# Changing a nanobody against a Roadblock/LC7 domain protein

The target was a Roadblock/LC7 domain-containing protein from Aliiruegeria.

Target sequence: MSIVEQLNRLYREIPGCLAVVFGDMQTKTVFRSFAKDNLCQEDHDRLLEMAALWLTPPAENSSDHPAGLNLPMQVSLQGRRSIRVFARLLPEASDVLCILAVAEAPLADLHRSIRAMVMADD

Starting nanobody, numbered sequentially along the chain: EVQLVESGGGLVQAGGSLRLSCAASGRRLIVAQMGWFRQAPGKERTFVARIFMSDGGTYYADSVKGRFTISRDNAKNTVYLQMNSLKPEDTAIYYCAALVLITRLIAHLYWGQGTQVTVSS

Backbone model:
Amino acid sequence: MSIVEQLNRLYREIPGCLAVVFGDMQTKTVFRSFAKDNLCQEDHDRLLEMAALWLTPPAENSSDHPAGLNLPMQVSLQGRRSIRVFARLLPEASDVLCILAVAEAPLADLHRSIRAMVMADD
Amino acid sequence: EVQLVESGGGLVQAGGSLRLSCAASGRRLIVAQMGWFRQAPGKERTFVARIFMSDGGTYYADSVKGRFTISRDNAKNTVYLQMNSLKPEDTAIYYCAALVLITRLIAHLYWGQGTQVTVSS
């Protein structure tokens, strides 16, 4: 199953899903997105910036982030109107999956769906 | 059942100092990172500073570098923000954020209620 097909599956099957965006946190480049409402460039940039803030250390001032080991693969942010989940598909990759859903979406289901996608990677 | 309690906000004259604190509490709480964000009236919440709880590594927004210092007390799951040389443009609601480990690979970001900082000219 291609990455595009997997992303579309997430978008359709996650209850309350508003958007699925796959892109590069470092360059802020969107590779693919699925959304109920159109997302403008600023919306995409904001999602990728937020993902980078919590999923990656900046390398510039860190002489050695020896542990890198304390970096999570997934981060969720609960807001009043929505929930955002950011997931790295591979360790140390700059590629990130971003999911935007209604605030009522079951967070455990979002985490499970993302993990199933990552673990199913051939 | 994670709670974040900020304190230390207030009114201060330009050039003055304030120290904010934020304590994270919860059952079997493992906090990976803590940080501060701020929101000026009519603007989006923006990053100020964060610290890794494991090794104390710090990161600052360019606008506060050299003026603000973030520090931690791991025994209390508490983070502090020492704000020196305050400017009117630092006026905002300051929110504590804590990245809490759910598993070794999955974390959740919790927010505090915010504390007001007002810098008068």
């Amino acid at each position: 199953m291609s990455i595009v097909e997997q992303l579309n599956r997430l978008y359709r099957e996650i209850p309350g899903c508003l958007a699925v965006v796959f892109g590069d946190m470092q360059t802020k480049t969107v590779f693919r997105s699925f959304a109920k409402d159109n997302l403008c460039q600023e919306d995409h940039d904001r999602l990728l910036e937020m993902a980078a803030l919590w999923l990656t250390p900046p390398a510039e001032n860190s002489s050695d982030h020896p542990a890198g080991l304390n970096l999570p693969m997934q981060v969720s942010l609960q807001g009043r109107r929505s929930i955002r989940v950011f997931a790295r598909l591979l360790p140390e990759a700059s590629d990130v999956l971003c999911i935007l859903a209604v605030a009522e979406a079951p967070l455990a289901d979002l985490h499970r769906s993302i993990r199933a996608m990552v673990m199913a990677d051939d | 059942e994670v709670q974040l309690v900020e304190s230390g906000g207030g009114l201060v004259q330009a050039g003055g100092s304030l120290r904010l604190s934020c304590a994270a509490s919860g059952r079997r709480l493992i906090v990976a990172q803590m940080g501060w964000f701020r929101q000026a009236p009519g603007k989006e919440r923006t990053f100020v500073a964060r610290i890794f709880m494991s090794d104390g590594g710090t990161y600052y927004a360019d606008s506060v570098k050299g003026r603000f210092t973030i520090s931690r007390d791991n025994a209390k799951n508490t983070v502090y923000l020492q704000m020196n040389s305050l400017k009117p443009e630092d006026t905002a609601i300051y929110y504590c954020a804590a990245l809490v480990l759910i598993t070794r690979l999955i974390a959740h970001l919790y927010w505090g209620q915010g504390t007001q900082v007002t810098v008068s000219s």

All structures and outcomes here were computed predictions, and none was confirmed by experiment.

## 1. Histidine 108 to threonine

Changing histidine 108 to threonine left the predicted interaction about as strong as in the starting design, which remained the incumbent. In CDR3, His108 had hydrogen-bonded to the backbone and side chain of target Ser76 and rested against Ser76, Leu77 and Gln78. Threonine kept only the side-chain bond, suggesting that the ring's other contacts were dispensable.

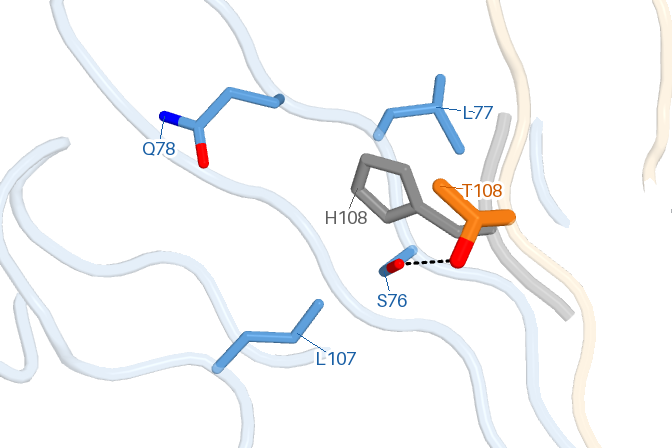
Histidine 108 (gray) to threonine (orange), with target Ser76, Leu77, Gln78 and Leu107 in blue. Each close-up shows one of several predicted models, with close polar atoms joined by dashes; the description keeps to bonds found in a majority of the models.

## 2. Alanine 107 to asparagine, leucine 109 to serine

Against the incumbent, alanine 107 to asparagine with leucine 109 to serine lost on predicted binding. The original residues had made backbone hydrogen bonds to the target strand at Gln74 and Ser76, with Ala107 against target Pro72 and Leu109 against Trp54 and Leu77. The variant could not be placed reliably. Polar groups may suit these greasy contacts poorly, but neither change was isolated.

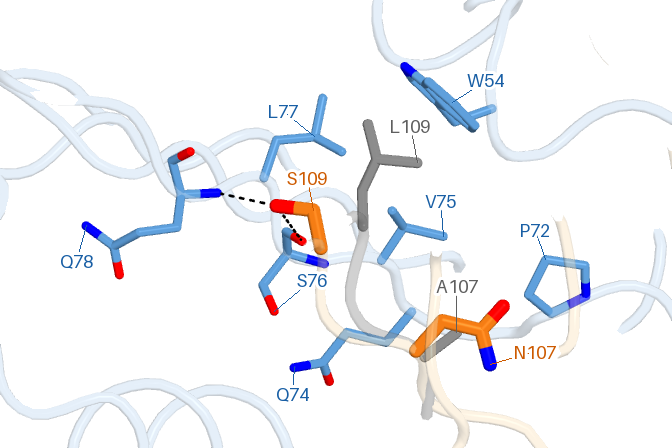
Alanine 107 to asparagine and leucine 109 to serine, with target Trp54, Pro72 and Gln74 through Gln78.

## 3. Threonine 103 to asparagine

For threonine 103 to asparagine, the predicted verdict was an equivalent binder. Neither side chain held a steady contact with the target from this CDR3 position, and the incumbent stayed.

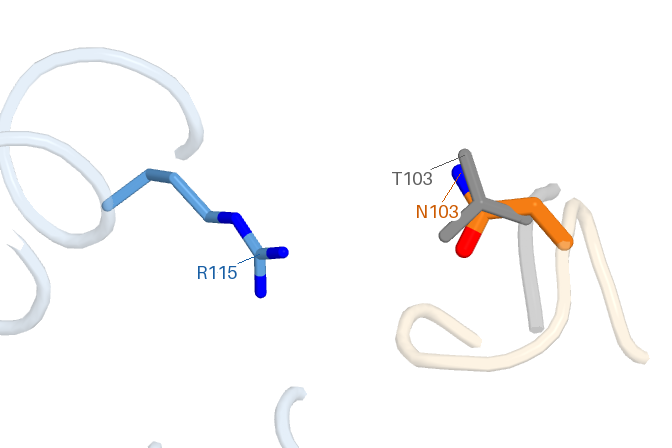
Threonine 103 to asparagine, with target Arg115.

## 4. Glycine 57 to serine, leucine 105 to glycine

With glycine 57 to serine and leucine 105 to glycine, the modelled interaction gained strength, making this design the incumbent. In CDR2, Ser57 met target Pro58, where glycine had made no lasting contact. Gly105 gave up leucine's packing against target Met73 but kept the backbone bonds to Met73 and Gln74, which need no side chain. Elsewhere, binder Arg50 and Ser54 lost hydrogen bonds to target Thr56 and Asn70, respectively. The gain could not be assigned to either change alone.

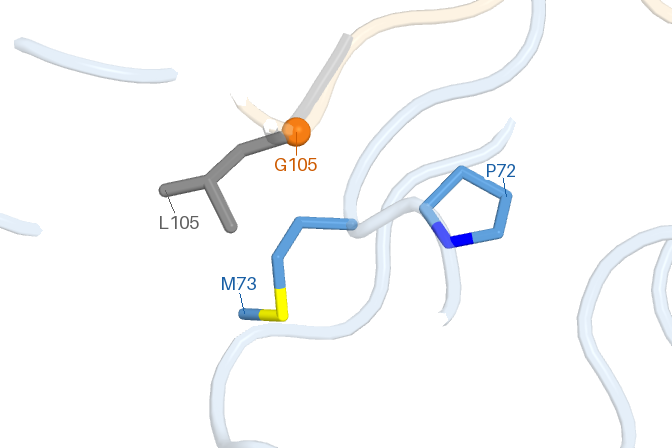
Leucine 105 to glycine, with target Pro72 and Met73.

## 5. Phenylalanine 52 to histidine

Phenylalanine 52 to histidine won on predicted binding by a wide margin and was carried forward. The incumbent's Phe52, in CDR2, had lain against target Pro57 and Pro58. Histidine preserved that packing and added a hydrogen bond to the backbone of target Thr56, while binder Arg50 gained contact with target Trp54. A flat ring with polar nitrogens plausibly suited a loop offering both proline surfaces and exposed backbone.

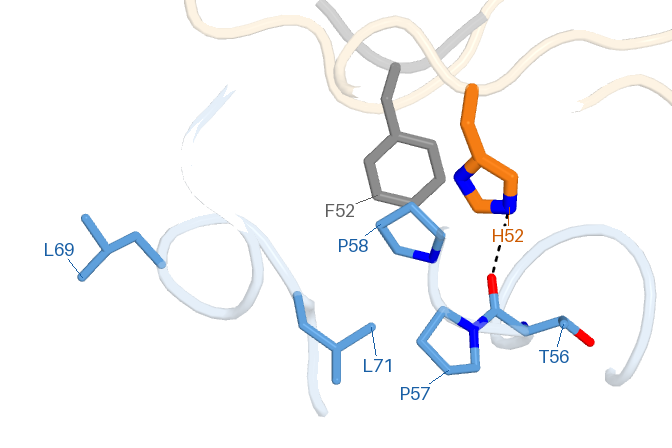
Phenylalanine 52 to histidine, with target Thr56, Pro57, Pro58, Leu69 and Leu71.

## 6. Arginine 50 to leucine, alanine 107 to asparagine

Arginine 50 to leucine with alanine 107 to asparagine was predicted to give a severely impaired binder. Arg50 had leaned on target Leu53 and Trp54, and Ala107 on Pro72. No trustworthy arrangement emerged for the new complex. Asn107 had also appeared in design 2, which made it a suspect, but it was never tried alone.

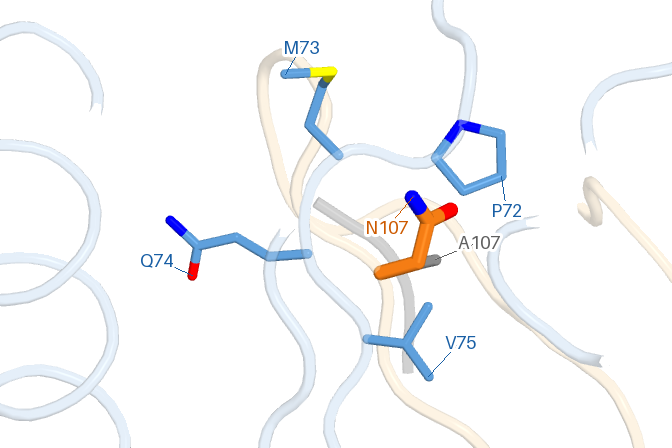
Alanine 107 to asparagine, with target Pro72, Met73, Gln74 and Val75.

## 7. Alanine 107 to glycine

After changing alanine 107 to glycine, the computed interaction kept its strength, and the incumbent stayed. Removing the methyl group ended the contact with target Pro72, but the backbone bonds to Gln74 and Ser76 survived. This position seemed to contribute mainly through its backbone.

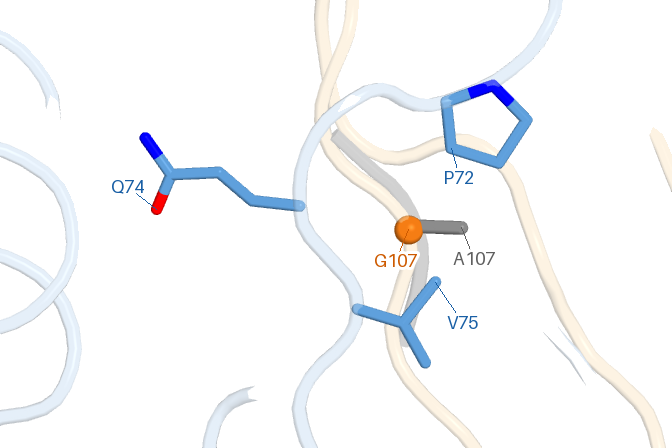
Alanine 107 to glycine, with target Pro72, Gln74 and Val75.

## 8. Alanine 32 to leucine

Alanine 32 to leucine tied with the incumbent on predicted binding and was not kept. In CDR1, Ala32 had only grazed target Asn70, whereas the longer leucine reached Pro72. That extra hydrophobic contact brought no evident benefit.

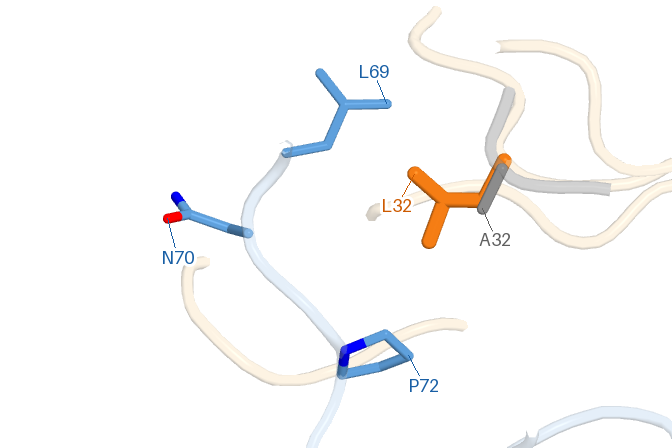
Alanine 32 to leucine, with target Leu69, Asn70 and Pro72.

## 9. Histidine 52 to aspartate

For histidine 52 to aspartate, the computed verdict was a greatly impaired binder. His52 had bonded to the backbone of target Thr56 while covering Pro57 and Pro58; aspartate's placement was too uncertain to interpret. It probably suffered from having no ring to lay against the prolines and, when charged, no hydrogen to donate to a backbone carbonyl.

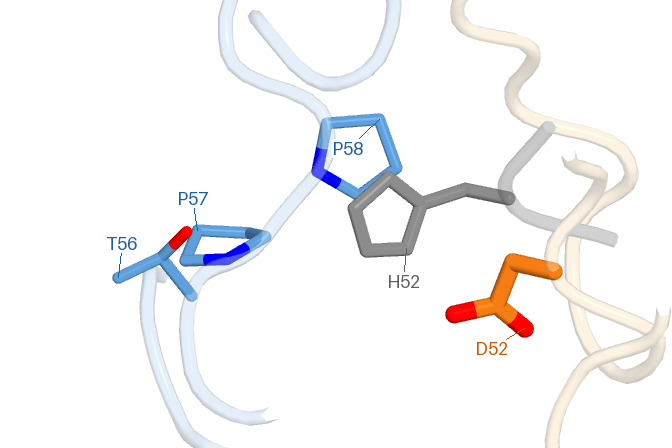
Histidine 52 to aspartate, with target Thr56, Pro57 and Pro58.

## 10. Serine 57 to asparagine

With serine 57 to asparagine, the predicted interaction became much weaker than the incumbent's. By this stage Ser57 only brushed target Pro58 and Ala59, and asparagine brushed just Ala59. Such faint contacts did not explain so large a drop.

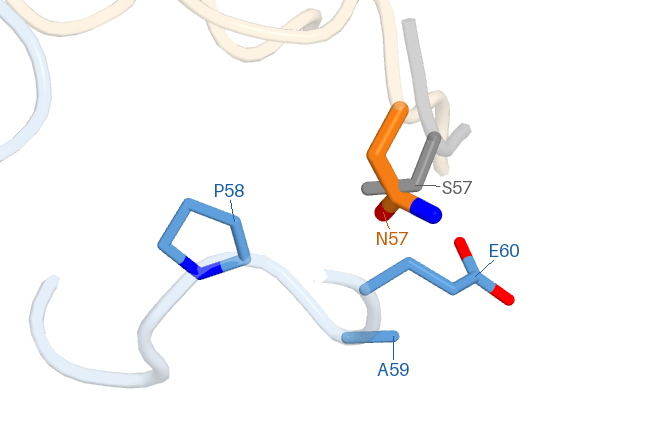
Serine 57 to asparagine, with target Pro58, Ala59 and Glu60.

## 11. Serine 57 to arginine

Against the incumbent, serine 57 to arginine lost heavily on expected binding. Serine's light touch on target Pro58 and Ala59 gave way to a complex that could not be modelled with confidence, despite the opposite charge of nearby target Glu60. Together with design 10, this suggested that position 57 preferred a small residue.

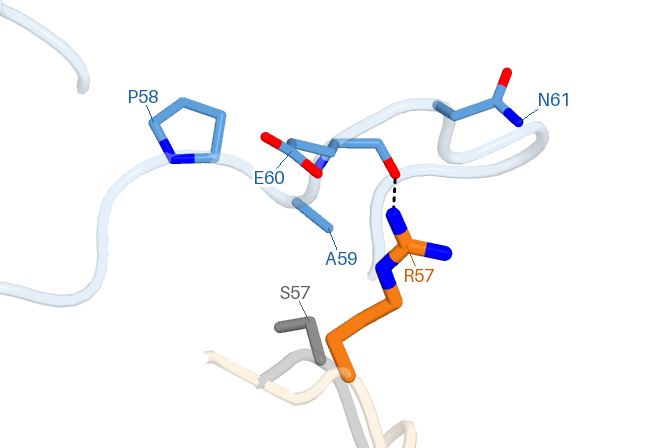
Serine 57 to arginine, with target Pro58, Ala59, Glu60 and Asn61.

## 12. Arginine 104 to proline

Arginine 104 to proline was predicted to give an improved binder, which became the incumbent. Neither residue touched the target consistently, so contacts did not account for the gain. Proline restricts backbone rotation and may have steadied CDR3 just ahead of the stretch that paired with the target strand.

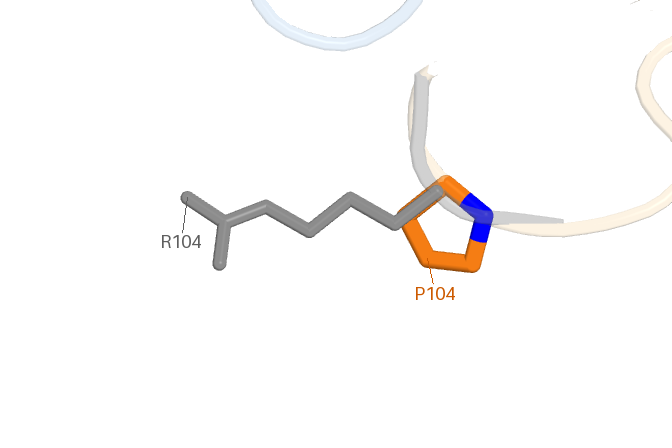
Arginine 104 to proline, with no target residue near enough to draw.

## 13. Alanine 32 to leucine, leucine 109 to methionine

Combining alanine 32 to leucine with leucine 109 to methionine sharply weakened the modelled interaction. Leu32 again reached target Pro72. Met109 retained leucine's contacts with target Trp54 and Leu77 and its backbone bond to Ser76. Since Leu32 had been neutral in an earlier incumbent, the more flexible methionine was the likelier cause, although the contacts showed no defect.

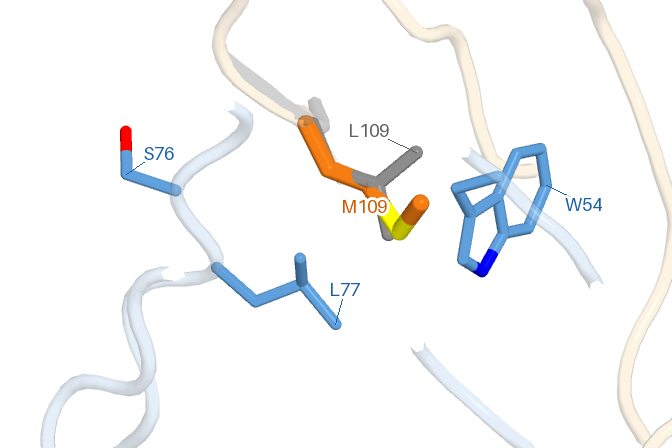
Leucine 109 to methionine, with target Trp54, Ser76 and Leu77.

## 14. Histidine 108 to arginine

Histidine 108 to arginine lost to the incumbent on predicted binding. Histidine's hydrogen bonds to target Ser76 disappeared, and arginine merely skimmed Ser76 and Leu107. Binder Phe37 and Arg50 also lost contact with target Met50 and Trp54, respectively. Threonine had kept a bond to Ser76 and tied, so that bond may have mattered more than bulk.

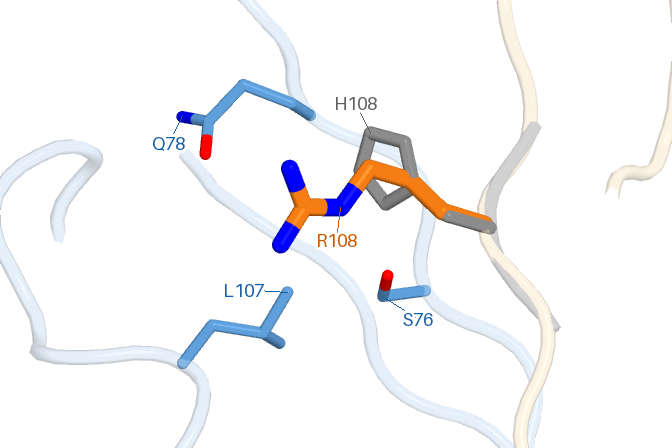
Histidine 108 to arginine, with target Ser76, Gln78 and Leu107.

## 15. Glutamine 33 to leucine, leucine 109 to isoleucine

For glutamine 33 to leucine with leucine 109 to isoleucine, the prediction was an impaired binder. Leu33 still touched target Trp54 but could not reproduce glutamine's hydrogen bond to its backbone. Ile109 kept leucine's contacts and added target Val75, while binder Trp111 reached target Leu77. However, binder Phe37 parted from target Met50, and binder Arg50 stopped packing against Leu53 and Trp54. Either change, or both, could have been responsible.

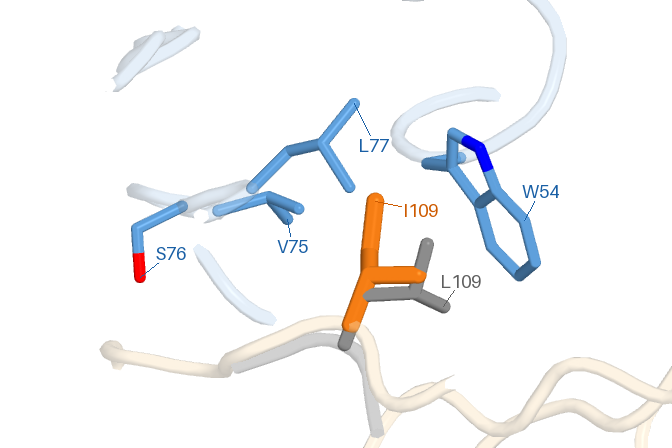
Leucine 109 to isoleucine, with target Trp54, Val75, Ser76 and Leu77.

## 16. Leucine 109 to phenylalanine

Changing leucine 109 to phenylalanine made the computed interaction far weaker than the incumbent's. Phe109 still met target Trp54 and Leu77 and kept the backbone bond to Ser76, but binder Phe37 and Arg50 lost their packing against target Met50 and Leu53, respectively. The larger ring may have fitted poorly and disturbed the neighboring interface.

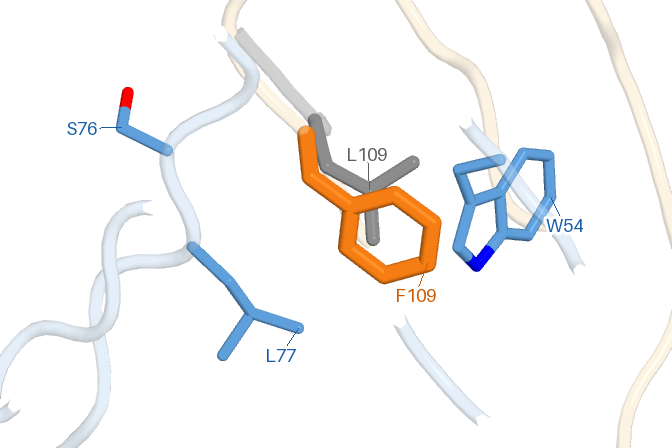
Leucine 109 to phenylalanine, with target Trp54, Ser76 and Leu77.

## 17. Tyrosine 59 to phenylalanine

Tyrosine 59 to phenylalanine tied on predicted binding, leaving the incumbent in place. Both rings rested against target Leu53, so the hydroxyl of this CDR2 residue appeared unnecessary. Binder Asp55 came close to the similarly charged target Glu60, and binder Phe37 lost contact with target Met50, without a clear net cost.

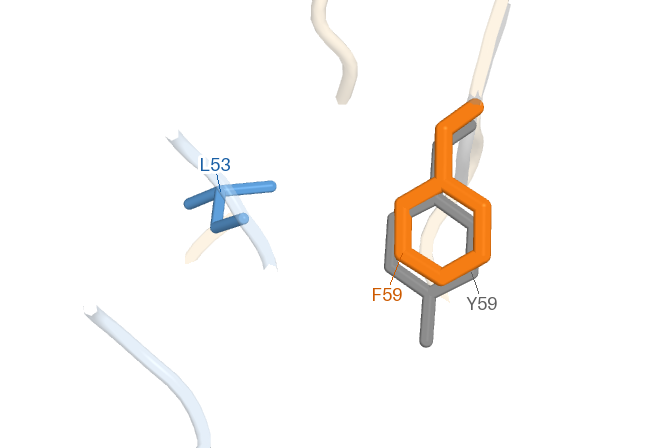
Tyrosine 59 to phenylalanine, with target Leu53.

## What the predictions favored

Design 12 was the best overall, carrying phenylalanine 52 to histidine, glycine 57 to serine, arginine 104 to proline and leucine 105 to glycine. Its predicted binding was far better than the starting nanobody's, with moderate confidence in the interface.

Final sequence: EVQLVESGGGLVQAGGSLRLSCAASGRRLIVAQMGWFRQAPGKERTFVARIHMSDGSTYYADSVKGRFTISRDNAKNTVYLQMNSLKPEDTAIYYCAALVLITPGIAHLYWGQGTQVTVSS

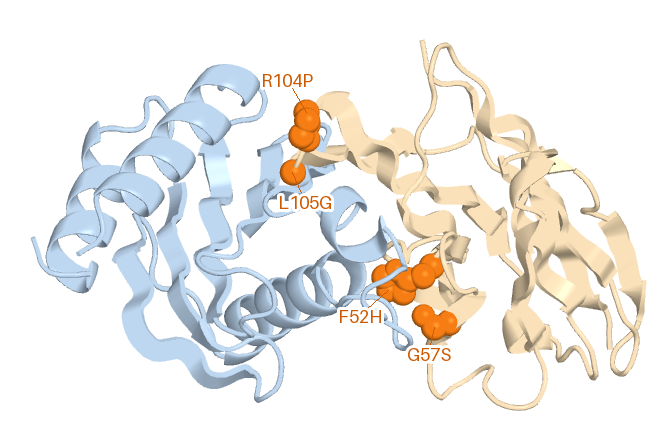
The final complex, with the target pale blue, the binder pale orange and the changed side chains as orange spheres.

Around target Leu53 and Trp54, the predictions favored a largely hydrophobic cover from binder Phe37, Phe47, Tyr59, Ala97, Leu99 and Leu109, with Gln33 and Arg50 bonding to the target backbone. Along target Met73 to Ser76, they favored backbone pairing from binder positions 105, 107 and 109, plus histidine or threonine at 108 to bond with Ser76. At the target's Thr56 to Pro58 loop, they favored histidine's polar ring at binder position 52 and a small residue at 57. Proline at binder position 104 helped without steady contact.

The predictions argued against aspartate at binder position 52, asparagine or arginine at 57, arginine at 108 and phenylalanine at 109. Other replacements for Leu109, along with Leu33, Leu50 and Asn107, also looked worth avoiding, though that evidence came only from paired changes.